A phenylalanine on one of the target's strands lies among nonpolar side chains, within reach of both helices of a 63-residue minibinder. The target is a DUF4252 domain-containing protein from Cytophagia, possibly a single domain of it.

Target sequence: MKKVVLTVMLAMFATVVNAQDNAISKYFEKYVDDPSFMHVNFSGKMFQMISQLEMDNPEEQKMVEESLGKIKRVQVLGKDSNVDGRKMYSEALSMIKGKGFDELMSVREEDKDIRFYIKEKNNKIDELFMVMGGDNEFGMLSIVGDGIDLNMLYKLSKKIGMDGFEELEFLDDKRGG

Starting binder sequence: DREITFPGPDSPELQRAADRALDAIDNFRRVVKENPGDGDAVVIAIFLVVLARFHLVVVRKSQ

In silico complex, binder last:
Amino acid sequence: MKKVVLTVMLAMFATVVNAQDNAISKYFEKYVDDPSFMHVNFSGKMFQMISQLEMDNPEEQKMVEESLGKIKRVQVLGKDSNVDGRKMYSEALSMIKGKGFDELMSVREEDKDIRFYIKEKNNKIDELFMVMGGDNEFGMLSIVGDGIDLNMLYKLSKKIGMDGFEELEFLDDKRGG
Amino acid sequence: DREITFPGPDSPELQRAADRALDAIDNFRRVVKENPGDGDAVVIAIFLVVLARFHLVVVRKSQ
């Protein structure tokens, strides 16, 4: 009797958590069989492999592992024509309502609207979500993590910006030769 | 031109970080459209999107 009650309570708890975590994934699944949409999925394994690339500096390796290495998946859904993007945009906004997402920014362009959202807990990132909708285009991108450390991400963003920019300038100069 | 609005303080740094994130997304869309069979290009493009999105969060939190 007590074991059955505990099992039911654990199942109910797991179902609620999965429903909240899966809301955006369920929206992706509605279109998984529609070949007119672009679907791109990047597993956490890809980001784990990138985070384990040999680096000269062990501290930089730790920064990458505790930030990018915490990404579980990135999912993209998009269509550039023949789609009621404003309808899908409204559906996506309704889908995340009450799910713990905070707006990062909103963007108005001539023929579309874009919004960026974050879901965070205890100064760690659980999810970043972007949605774009216009009269004839739709886009949606989700980055899901397992507690991405914001402090390590801050350190990484400074390092990557410096290194990437300087290497591109060097390569540009050599191509001129 | 795009009109970017934040629910909190605004700054030139935040505007630039937002522009970079939007440009990275536009670049990803172009790479996928123009190079559908080039897996390396697509991986690089999404990596840049992820970094730009994370950088935007960092800049917002530092404001």

That phenylalanine is F116. Nearby, a short binder strand pairs with the backbone of target S106 and R108. Every structure and change in binding described here is a computed prediction, with nothing measured. Each variant is made from the running best and compared with it.

## Variant 1: L51→I

What does L51→I do in the binder's second helix?

Predicted affinity increases, and I51 is carried forward. Leucine rests against target L68, whereas isoleucine only grazes target L153, M162 and F165. These light contacts do not explain the gain.

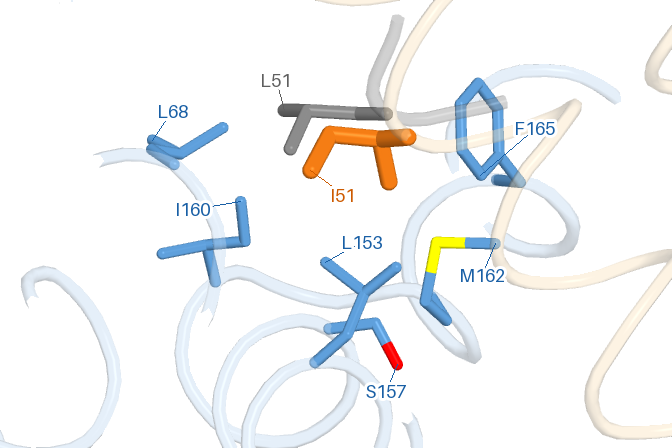
L51→I, with the old side chain gray, the new one orange, and target residues including L68, L153, M162 and F165 blue. Dashes in these pictures mark polar contacts in a single prediction; the text goes by what most predictions agree on, which may be fewer bonds.

## Variant 2: V43→F

How does V43→F fare in the same helix?

It is predicted to bind far worse, so V43 stays. Valine brushes target F42, but phenylalanine meets target L153 in a shifted pose. Binder A21, V32 and R53 lose contact with target F116, M38 and I143, respectively, suggesting that the ring is hard to accommodate in this sequence.

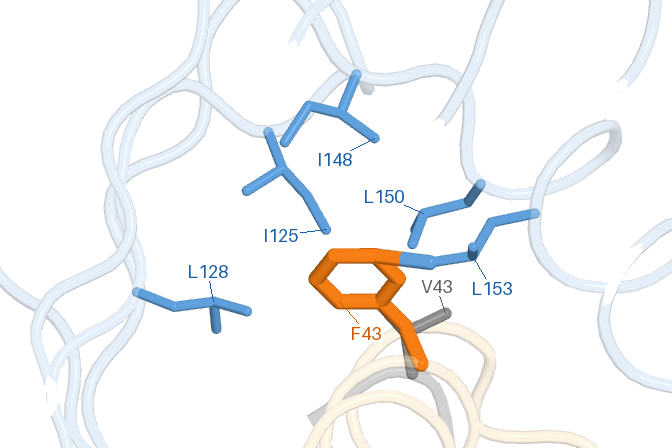
V43→F with target I148, L150 and L153, the old binder laid onto the new pose.

## Variant 3: A18→W

What follows from A18→W in the first helix?

The variant scores far below the running best and is dropped. Alanine sits against target M105, while tryptophan yields no reliable pose. The large indole may simply lack room.

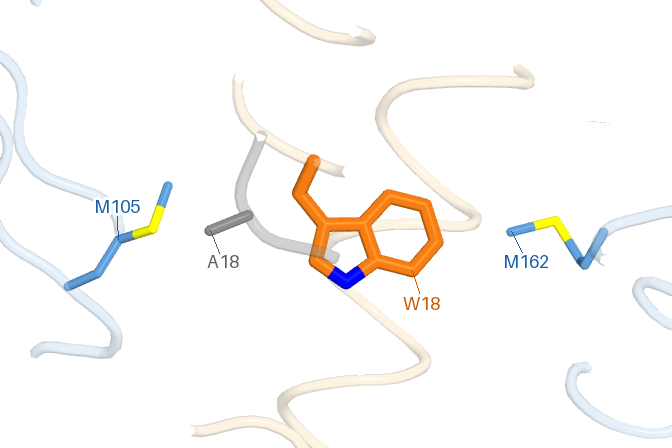
A18→W laid onto the earlier pose, with target M105 and M162.

## Variant 4: I46→V

Does I46→V, in the second helix, make a difference?

It is predicted to weaken binding greatly, and I46 remains. Isoleucine spans target F42 and V74, but valine, one carbon smaller, reaches only F42. The extra reach probably helps fill this nonpolar patch.

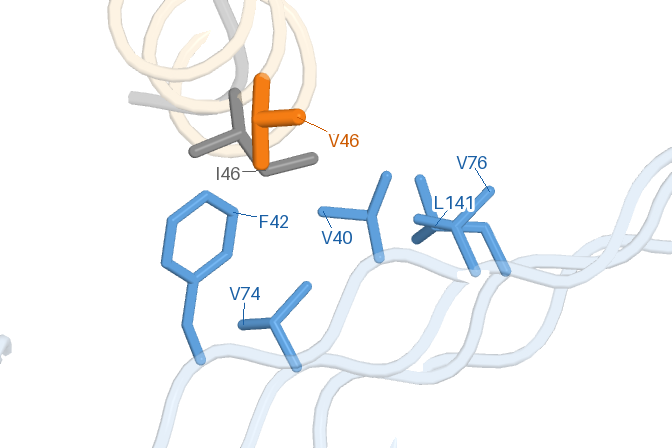
I46→V with target V40, F42, V74 and V76.

## Variant 5: F28→R

How does the complex respond to F28→R in the first helix?

The substitution is predicted to destabilize it severely and is not kept. Phenylalanine covers target V40 and V76. Arginine finds no lasting partner, and the binder sits differently, plausibly because two valines offer nothing to offset a charge.

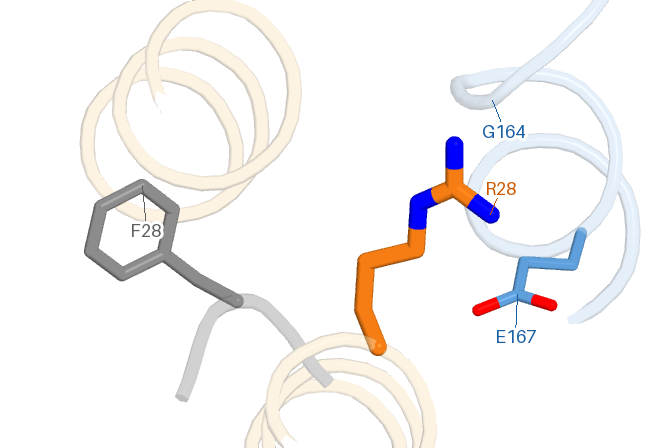
F28→R with target G164 and E167, the old binder laid onto the new pose.

## Variant 6: R2→Y

What happens with R2→Y, in the binder's opening loop?

Predicted affinity decreases sharply, so R2 stays. Arginine lies against target E109 and forms a salt bridge with it. Neutral tyrosine cannot make that bridge, a possible cause of the drop, though the variant has no trustworthy pose to inspect.

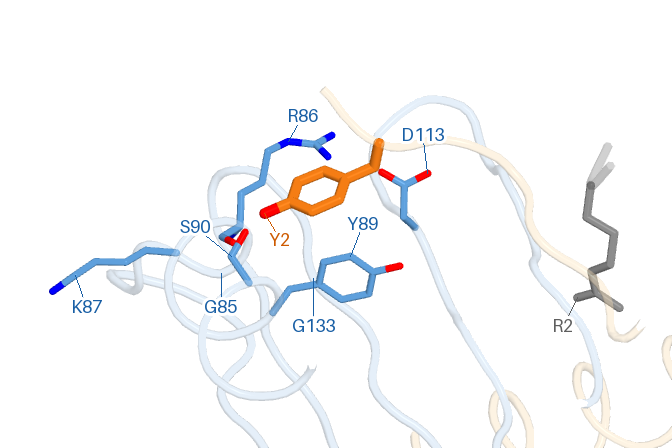
R2→Y laid onto the earlier pose, with target R86, K87, Y89 and D113.

## Variant 7: R53→L

Where does R53→L, in the second helix, leave the design?

It is predicted to bind better and becomes the running best. Arginine touches target F116, L128 and I143, while leucine keeps only F116. Elsewhere, binder R60 gains target L104, binder A21 and L56 lose target F116, and binder L22 loses target I114. The benefit may therefore come from removing a charge from nonpolar surroundings more than from added packing.

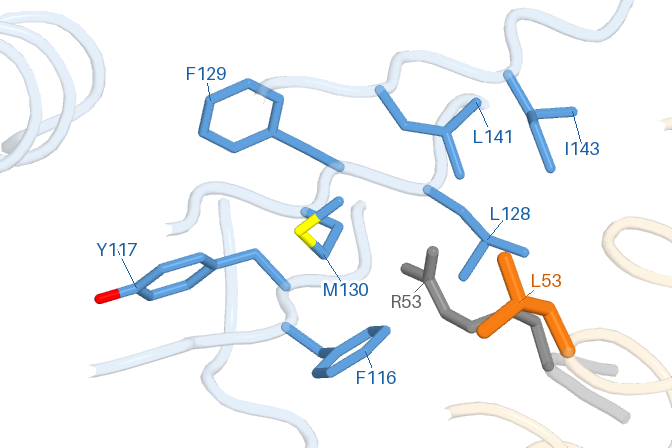
R53→L with target F116, L128, M130 and I143.

## Variant 8: V50→L

What is the effect of V50→L in the second helix?

Predicted affinity holds about level, and V50 is retained. Valine skims target L68, I71, V74 and I143. Leucine settles against target F47 and I143, but the firmer contact brings no evident advantage.

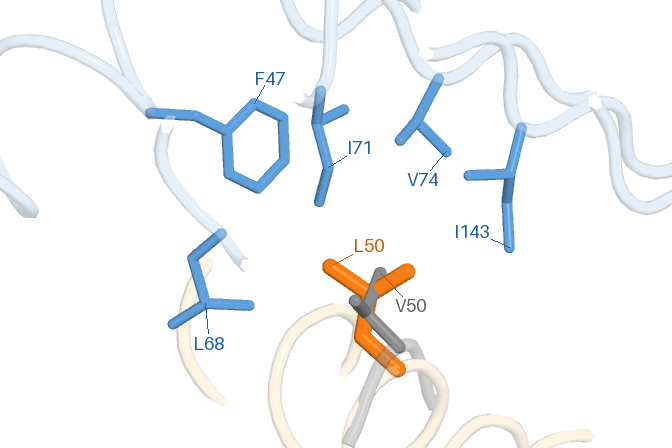
V50→L with target F47, L68, I71, V74 and I143.

## Variant 9: R20→I

How does R20→I, in the first helix, compare?

It scores about even with the running best and is not adopted. Arginine has no consistent target contact, whereas isoleucine meets target F165. A new hydrophobic contact need not improve a design.

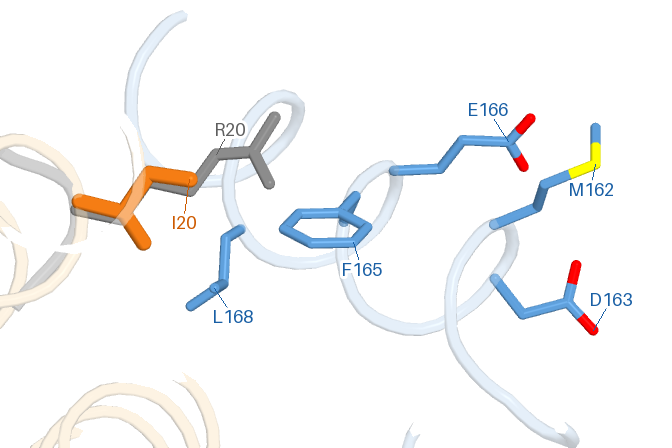
R20→I with target M162, F165 and L168.

## Variant 10: V43→T

What comes of V43→T?

Predicted binding is essentially unchanged, so valine stays. In the running best V43 now leans on target M46, and threonine does likewise. Their similar branched shapes may be why the hydroxyl is tolerated.

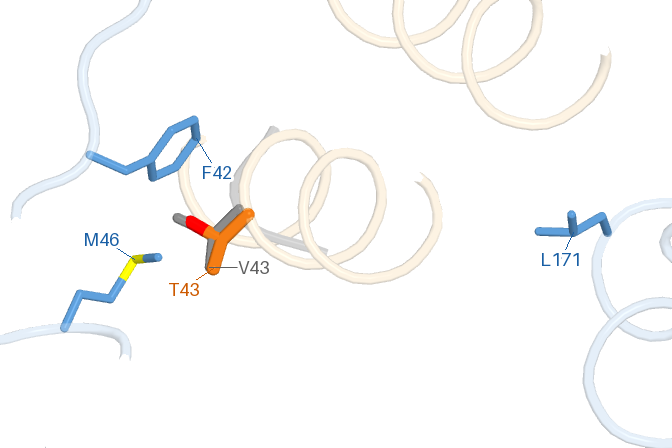
V43→T with target F42, M46 and L171.

## Variant 11: E3→A

Does E3→A, in the binder's strand, alter the prediction?

The variant roughly ties with the running best, which keeps E3. Both residues hydrogen-bond to target R108 from backbone to backbone, an interaction that apparently needs no help from the glutamate side chain.

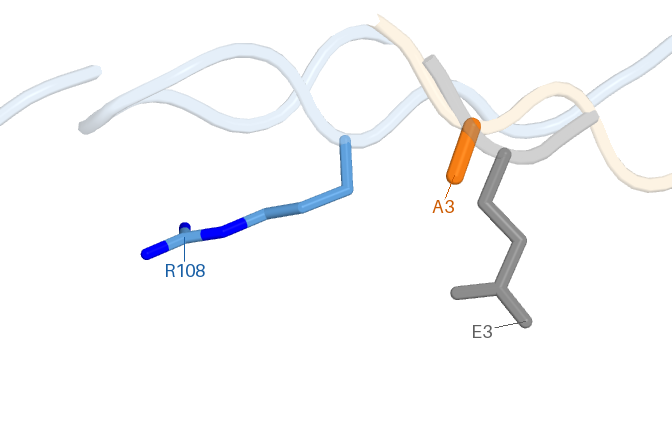
E3→A with target R108.

## Variant 12: V50→Y

How does V50→Y turn out?

It is predicted to weaken binding and is set aside. Where valine makes only glancing contacts, tyrosine presses on target I71, I143, I148 and L153. Binder V43 gains target F42, but binder I25 loses target M130 and binder F28 loses target V40. The bulky ring may fit at the first helix's expense.

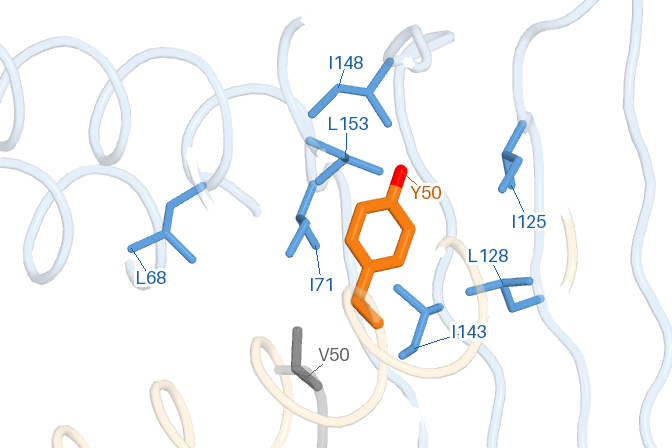
V50→Y with target I71, I143, I148 and L153.

## Variant 13: R2→Y

What does R2→Y do now that the binder carries L53?

It scores below the running best, and R2 again stays. This time tyrosine can be placed, against target V107 and E109, but the salt bridge is gone and binder R29 loses target M132. Both tests of this substitution suggest that the positive charge matters.

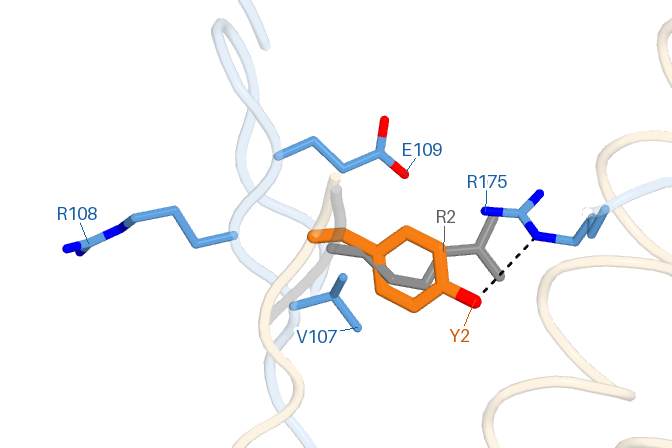
R2→Y with target V107, R108 and E109.

## Variant 14: V50→A

Where does V50→A rank?

It is predicted to bind worse and is discarded. Of valine's light contacts, alanine retains only target I143. As with tyrosine, binder V43 gains target F42 while binder F28 loses target V40. With leucine tolerated, position 50 seems to suit a medium-sized aliphatic side chain.

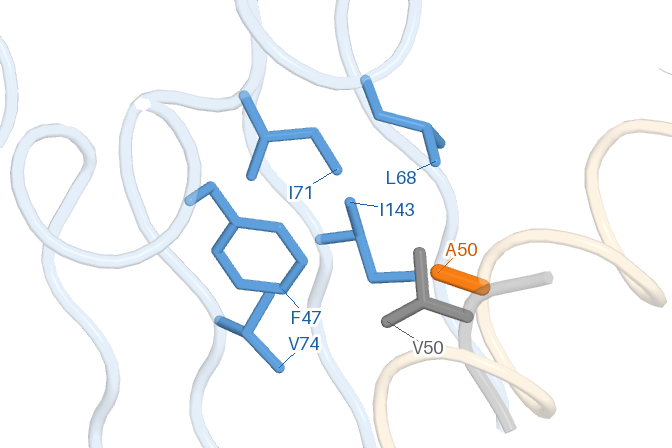
V50→A with target L68, I71, V74 and I143.

## Variant 15: I4→G

What results from I4→G in the binder's strand?

Predicted affinity decreases steeply, and I4 is kept. Isoleucine rests on target V107, while glycine scarcely reaches target S106. Binder R2 also loses its packing and salt bridge with target E109, and binder E3 its backbone bond to target R108. Losing a nonpolar anchor and gaining flexibility probably loosens the whole segment.

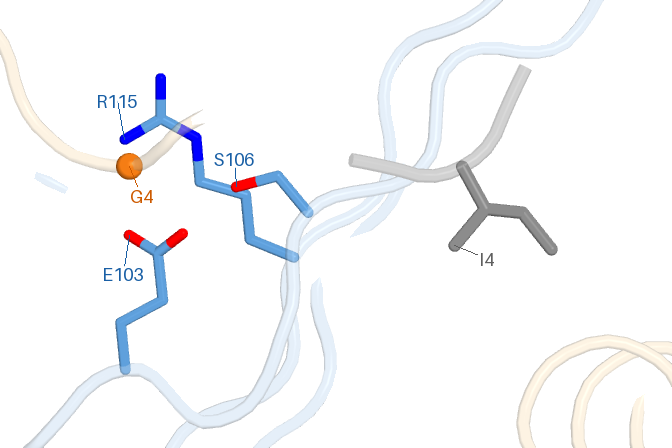
I4→G with target E103, S106 and R115, the old binder laid onto the new pose.

## Variant 16: I51→L

What if I51→L restores the starting residue?

Predicted binding stays about the same, and I51 remains. Isoleucine by now sits against target F165, and leucine returns to target L68. Isoleucine's earlier advantage is not seen with binder L53 present, so it may depend on the surrounding sequence.

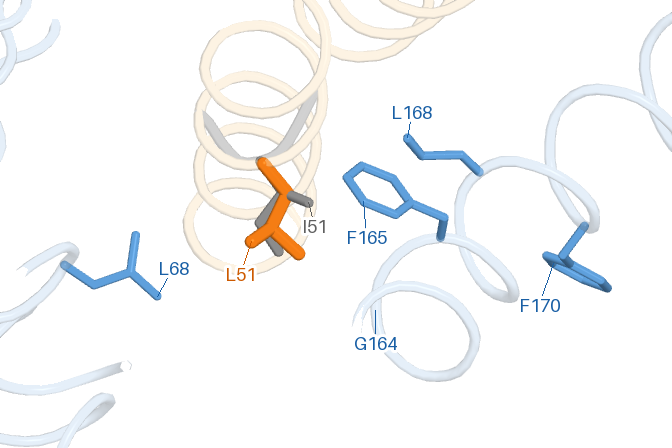
I51→L with target L68, F165 and L168.

## Variant 17: V57→I

How does V57→I fare late in the second helix?

It scores roughly level with the running best, so V57 stays. Both side chains touch target I118, but isoleucine trades target L104 for I125, L128 and L150. This nonpolar patch appears to accept either.

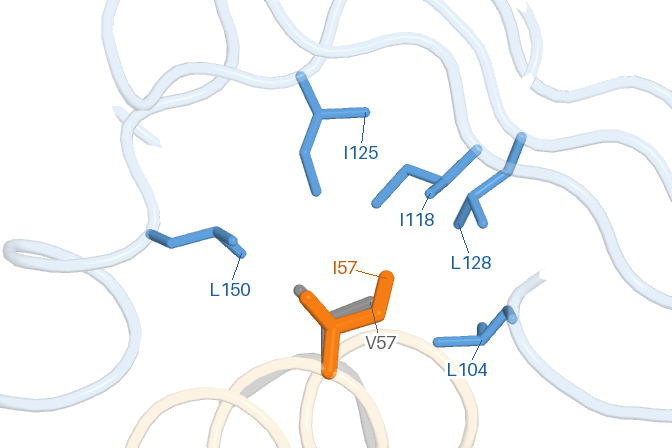
V57→I with target L104, I118, I125, L128 and L150.

## Variant 18: V43→F, I44→D and I51→R

What do V43→F, I44→D and I51→R do together in the second helix?

They are predicted to stabilize the complex, and all three are carried forward. Where valine touches target M46, binder F43 meets target F42, M46, F47 and I50. Binder R51 exchanges packing on target F165 for a hydrogen bond to its backbone, and lies against target L168. Binder I44 has no regular partner, while D44 comes near the like charge of target D172, which would ordinarily be unfavorable.

No single substitution can take the credit. V43→F alone scores far below an earlier running best, so its effect seems to depend on context, which here includes binder L53 as well as D44 and R51.

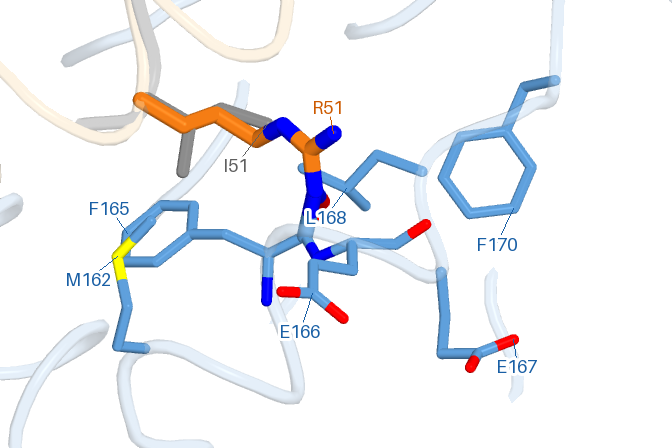
I51→R with target M162, F165, E166 and L168.

## The overall best

Variant 18 is the overall best. It is predicted to bind far better than the start, with a confidently modelled interface, and differs from it by V43→F, I44→D, L51→R and R53→L.

Final binder sequence: DREITFPGPDSPELQRAADRALDAIDNFRRVVKENPGDGDAVFDAIFLVVRALFHLVVVRKSQ

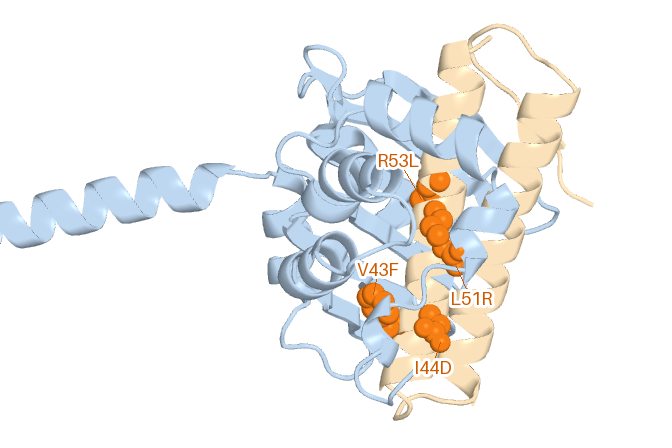
The whole final complex, with the target pale blue, the binder pale orange, and side chains that differ from the start as orange spheres.

## What this target wants

The predictions favor a broad nonpolar face, supported by a paired strand and salt bridges. At the binder's N-terminus, they favor a positive residue at position 2 facing target E109 and a hydrophobic anchor at position 4. Positions 3 and 5 bond through the backbone, and position 3 tolerates alanine.

In the first helix, they favor a small residue at position 18 beside target M105 and phenylalanine at position 28 over target V40 and V76. In the second, they favor isoleucine at 46, medium aliphatic side chains at 50 and 57, and leucine over arginine at 53, against target F116. Binder F43, D44 and R51 are supported only as a set. Binder L22, I25, F47 and F54 add packing, and binder R29 and K61 form salt bridges, but no variant tests them.

The predictions argue against tyrosine at binder position 2, glycine at 4, tryptophan at 18, arginine at 28, a shorter side chain at 46, and either extreme of size at 50. Extra contacts alone are a poor guide, especially when they cost established ones elsewhere.